User: A phenylalanine on an exposed strand sits in the middle of this site on an EthD domain-containing protein from Trichoderma.

The target is: MTGTFRHVAKATFLVSKKEGLSDEEFRKYYTEVHAPMALDFCKRYGVLDYSIAERAVTRAAFGNKTSFINCDAITTFVFPNMESLLASFSDPEYETKLGPDEKNFANDQKLQFAVSDEFVLLAGGQEQTN

The starting minibinder, 64 residues long, is: MDPRLILIFKIMSQLDLRGFTVFASYDRKNDTLPDVEVRAYRKEDAALAKEKEKEIKELLKAAQ

How do they meet?

Model: Every structure and binding effect here is computed, not measured. That phenylalanine is target Phe113, which touches Leu5, Ile8 and Phe9 in the binder's first helix and Ala24 in its first strand. This strand pairs with the target's through backbone hydrogen bonds, while the helix also covers target Met82, Leu85, Leu86 and Phe89. Each variant is compared with the baseline, the best design so far.

User: What does p.Phe9Tyr + p.Ala24Ser + p.Arg28Pro do?

Model: It is predicted to impair binding. Binder Tyr9 brings a hydroxyl into a hydrophobic patch and loses target Met82, while Ser24 keeps alanine's contacts. Pro28, lacking an amide hydrogen, loses the binder loop's backbone bond to target Gln109. Any of the three mutations could contribute.

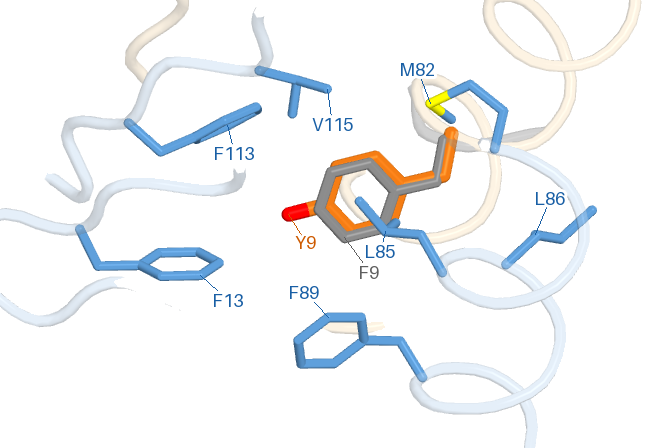
Mutation p.Phe9Tyr appears near target Met82, Phe89 and Phe113, with the old side chain gray, the new orange and target residues blue. In every panel, a dashed line is a polar contact in that particular model; a bond that most other predictions lack is treated as absent in the text.

User: And p.Lys29Ala + p.Tyr41Gln?

Model: Predicted binding is about the same, so the baseline stays. In the binder's loops, Ala29 mostly lets go of target Gln109, and Gln41 trades packing against target Phe119 for hydrogen bonds to Asp117, perhaps an even exchange.

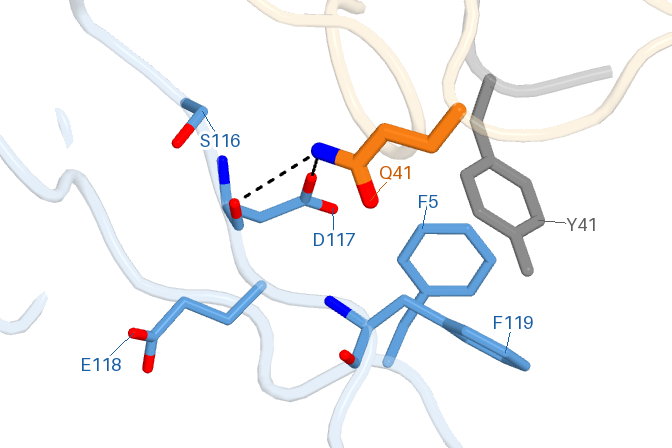
Mutation p.Tyr41Gln is shown with target Phe5, Asp117 and Phe119.

User: What about p.Gly19His + p.Tyr26Val + p.Lys29Ser?

Model: This is a poorer predicted binder. His19 loses the binder's backbone bond to target Asp117, possibly because that loop needs glycine's flexibility. Binder Val26 stays paired with target Leu111 but no longer packs against it, and Ser29 only grazes target Gln109.

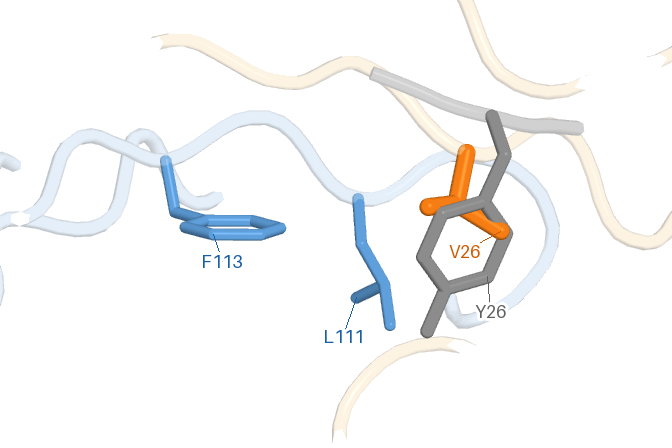
Target Leu111 and Phe113 accompany p.Tyr26Val.

User: How does p.Phe9Leu + p.Thr21Glu + p.Asp27Ser fare?

Model: The prediction hardly moves. Binder Leu9 loses target Met82 and Phe113 but keeps hydrophobic contact with Leu85 and Phe89. Binder strand positions 21 and 27 keep their neighbours, and new hydrogen bonds from binder Phe20 and Lys29 may compensate.

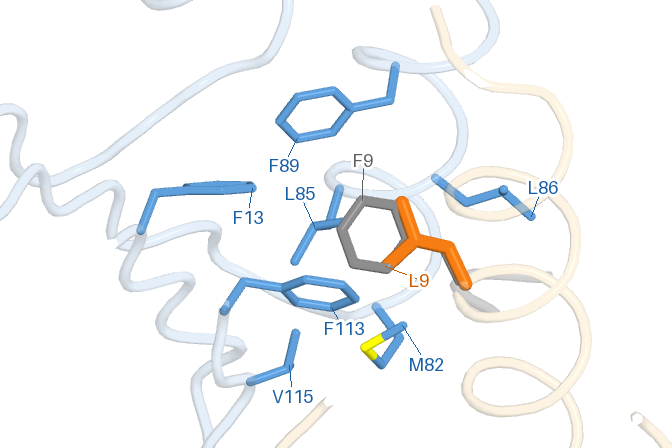
Mutation p.Phe9Leu is drawn with target Leu85, Phe89 and Phe113.

User: What of p.Leu5Tyr + p.Ser13Phe + p.Arg28Val?

Model: Together they are predicted to impair binding. On the binder helix, Tyr5 keeps leucine's partners and Phe13 gains target Met82 and Glu83. Binder Val28 retains its backbone bond, but both it and Tyr26 lose packing against target Leu111, which may outweigh the gain.

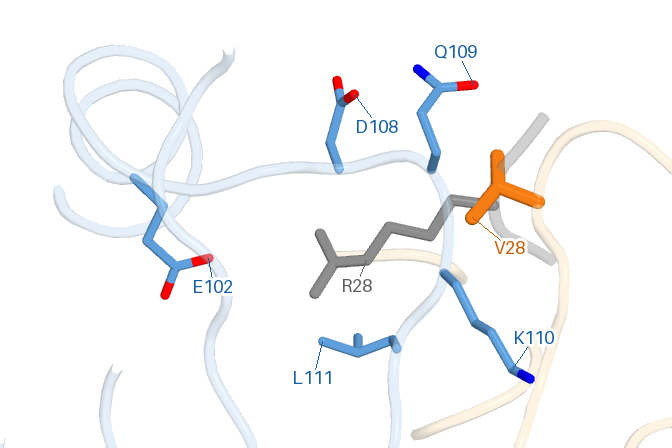
Mutation p.Arg28Val appears with target Asp108 through Leu111.

User: And p.Leu5Thr + p.Ser25Lys?

Model: Predicted binding is essentially unchanged. The smaller binder Thr5 keeps target Phe113 but loses Leu111, while the long Lys25 reaches from the binder strand to target Gln112, perhaps offsetting that loss.

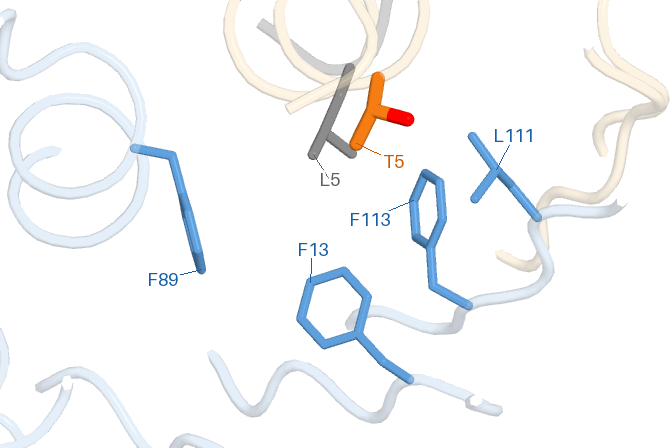
Target Phe89, Leu111 and Phe113 are drawn around p.Leu5Thr.

User: What happens with p.Phe9Tyr + p.Thr21Ile?

Model: The variant is a far poorer predicted binder. Binder Ile21 adds contact with target Ala114, but Tyr9 again loses target Met82. Leucine loses that contact too without an overall penalty, so a poorly accommodated hydroxyl is a likelier explanation, though no variant isolates it.

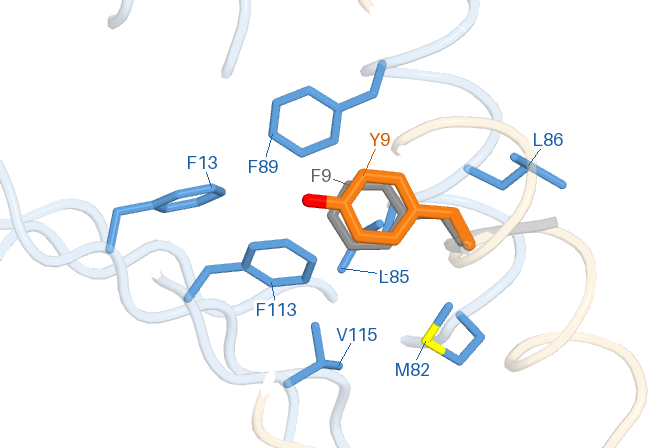
Mutation p.Phe9Tyr is shown with target Met82, Leu85 and Phe89.

User: How about p.Met12Tyr + p.Phe20Asn + p.Tyr26Met?

Model: This set is predicted to impair binding. Tyr12 on the binder helix adds a hydrogen bond to target Val115, and binder Met26 keeps target Leu111. Binder position 20 stays marginal, but neighbouring Gly19 loses its bond to target Asp117, suggesting a disturbed entry into the strand.

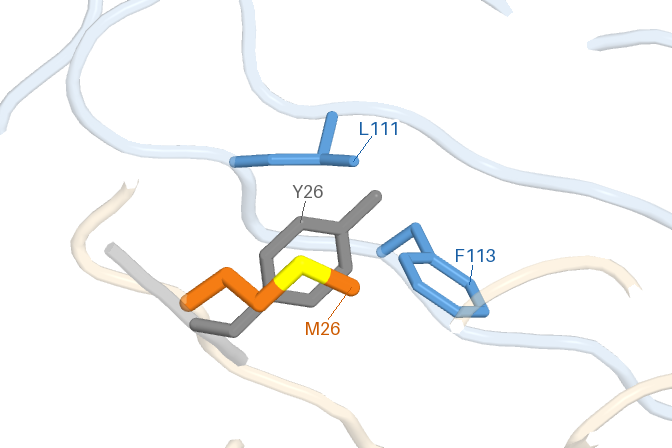
Mutation p.Tyr26Met appears beside target Leu111 and Phe113.

User: What does p.Ala24Val + p.Ser25Ala do?

Model: It is predicted to improve binding and becomes the baseline. Binder Val24 keeps both the backbone bond and the packing with target Phe113, while Ala25 remains peripheral. Valine favors strands and offers more hydrophobic surface, which may help, although the two mutations are not separated. Binder Phe20 also gains a backbone bond to target Asp117.

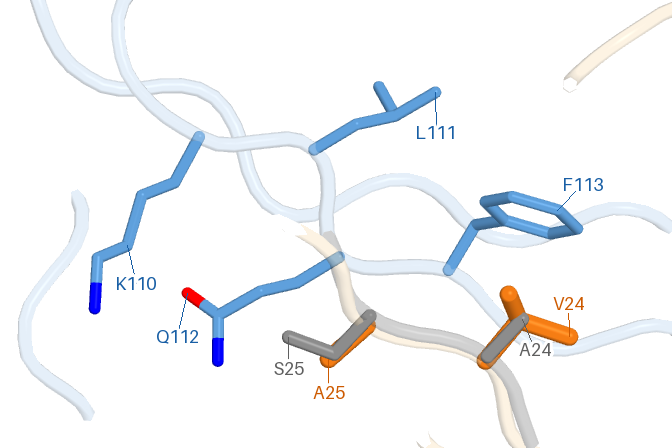
Mutations p.Ala24Val + p.Ser25Ala are shown with target Lys110 through Phe113.

User: And p.Ile6Asn + p.Val24Ile + p.Ala25Val?

Model: That gives a much poorer predicted binder. Binder Asn6 swaps hydrophobic packing against target Phe89 for a hydrogen bond to Ser90, plausibly a poor trade given competition from water. Binder Ile24 keeps valine's contacts and Val25 gains target Gln112, though their extra bulk could also matter.

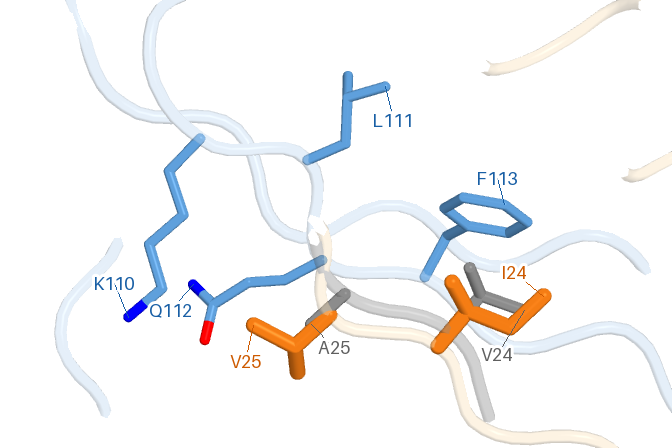
Mutations p.Val24Ile + p.Ala25Val are shown with target Gln112 and Phe113.

User: What about p.Met1Ser + p.Ser13Thr + p.Tyr41Phe?

Model: This better predicted binder becomes the baseline. Binder Thr13, with its extra methyl, touches target Leu86 as well as Met82, and binder Phe9 also reaches that leucine. Ser1 still meets target Glu95, and Phe41 keeps target Phe5 and Phe119 without needing a hydroxyl. Fuller helix packing may explain the gain, but the credit belongs to the set.

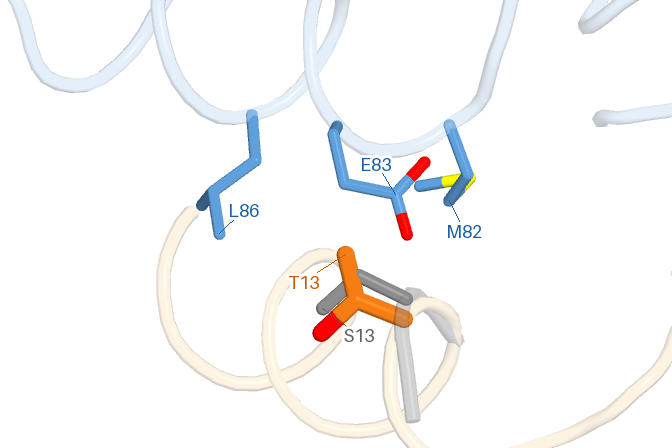
Target Met82, Glu83 and Leu86 accompany p.Ser13Thr.

User: How does p.Leu5Ile + p.Arg18Asn + p.Arg28Ile fare?

Model: It is predicted to impair binding greatly. Binder Ile5 loses target Phe89 and Leu111, and binder Asn18 leaves target His7. Ile28 drops the backbone bond to target Gln109, while binder Gly19 and Phe20 lose theirs to target Asp117. The pairing appears to fray at both ends.

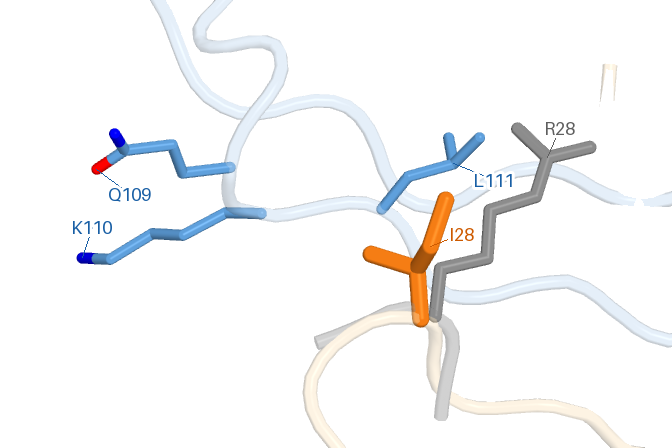
Mutation p.Arg28Ile appears with target Gln109 through Leu111, the old binder laid onto the new pose.

User: And p.Lys10Met + p.Leu17Asn + p.Thr21His?

Model: The result is a far poorer predicted binder, with no reliable model of the complex. In the baseline, helix residue Lys10 touches target Leu86, loop residue Leu17 skims target Asp117, and strand residue Thr21 meets target Ser116. Those contacts do not reveal the cause.

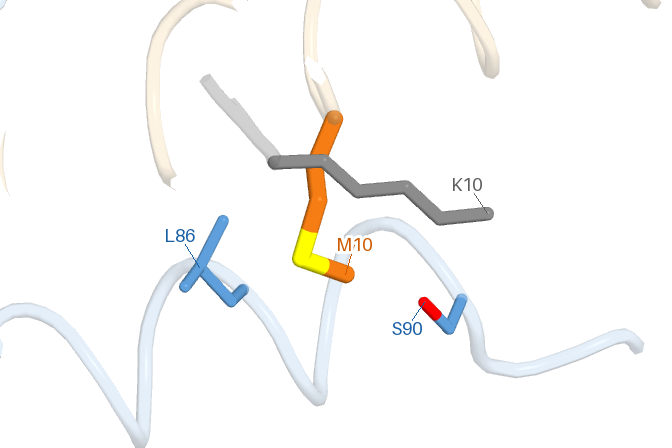
Mutation p.Lys10Met is drawn with target Leu86 and Ser90.

User: What of p.Val22Gln + p.Lys29His?

Model: Predicted binding is severely impaired, and the binder's placement becomes uncertain. Baseline Val22 pairs with target Val115, and Lys29 rests against target Gln109. Replacing a strand-favoring hydrophobic residue with glutamine may unsettle the pairing, though histidine could contribute.

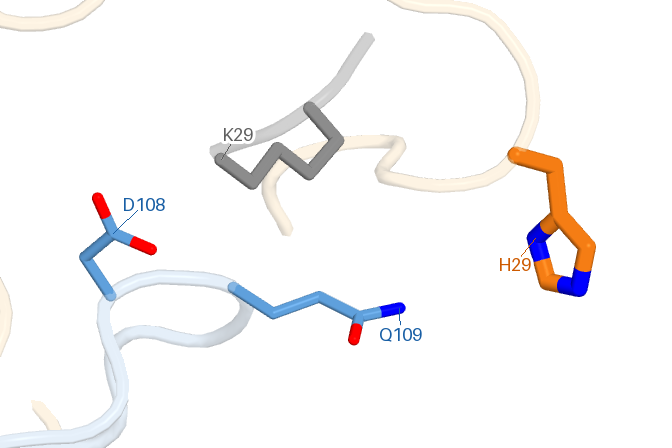
Mutation p.Lys29His appears with target Asp108 and Gln109, the variant laid onto the baseline pose.

User: What happens with p.Tyr26Arg + p.Lys29Arg?

Model: This is a much poorer predicted binder, and its position cannot be trusted. Binder Tyr26 normally pairs with and covers target Leu111, a hydrophobic partner that may suit charged arginine badly. The mutation at binder position 29 preserves charge but cannot be excluded.

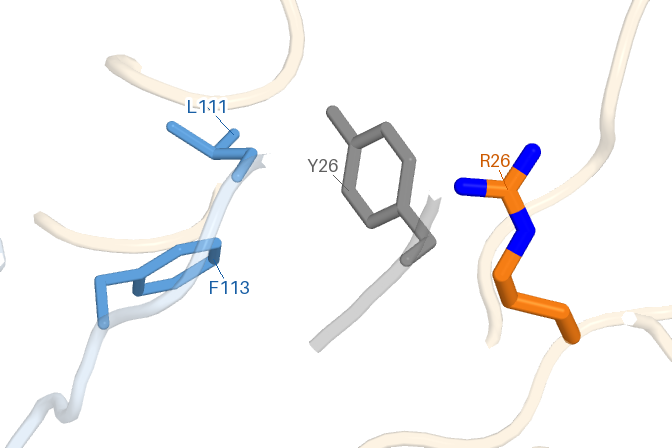
Mutation p.Tyr26Arg appears with target Leu111 and Phe113, the variant laid onto the baseline pose.

User: And p.Asn30Lys + p.Glu55Gln?

Model: Predicted binding stays level, so neither is kept. These positions, in a binder loop and the second helix, make no lasting target contact before or after.

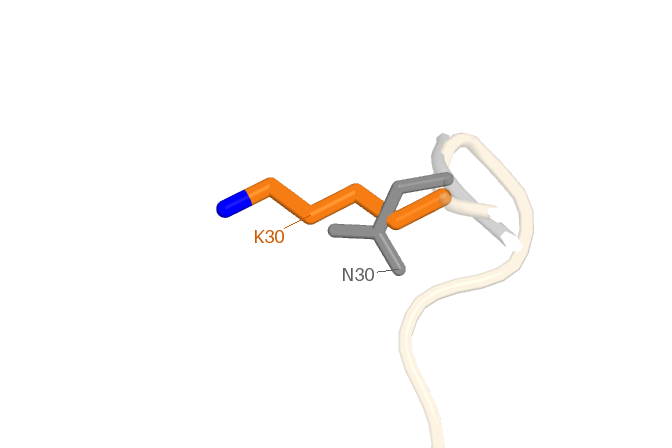
Mutation p.Asn30Lys is shown with no target residue close enough to draw.

User: Which design is best overall, and what does this target want?

Model: The best carries p.Met1Ser + p.Ser13Thr + p.Ala24Val + p.Ser25Ala + p.Tyr41Phe and is a far better predicted binder than the start.

Its sequence is: SDPRLILIFKIMTQLDLRGFTVFVAYDRKNDTLPDVEVRAFRKEDAALAKEKEKEIKELLKAAQ

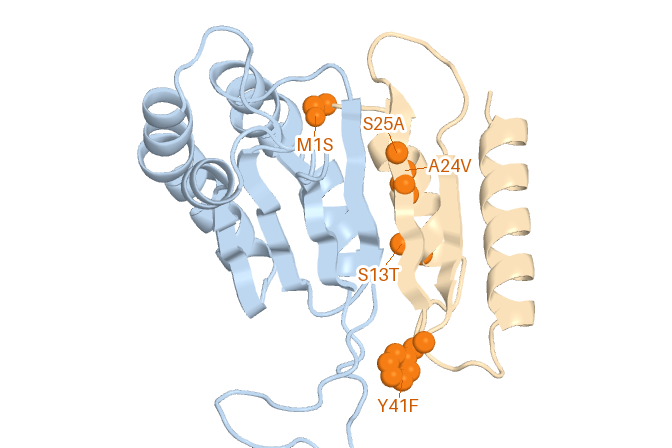
The final complex shows the target pale blue, the binder pale orange and side chains differing from the start as orange spheres.

The predictions favor a binder strand and adjoining loop paired along target Gln109 to Asp117, through the backbones of binder positions 20, 22, 24, 26 and 28. The preferred design has glycine at 19, valines at 22 and 24, and Tyr26 and Arg28 covering target Leu111.

They also favor a nonpolar helix face, with binder Leu5, Ile6, Phe9 and Met12, edged by Thr13, over target Met82, Leu86, Phe89 and Phe113. Binder Phe41 meets target Phe5 and Phe119, though that position appears more tolerant.

They disfavor variants with tyrosine at binder position 9, polar residues at 6 or 22, arginine at 26, or lost backbone bonds at the strand's ends. Because the mutations come in groups, each preference for a single position remains an inference.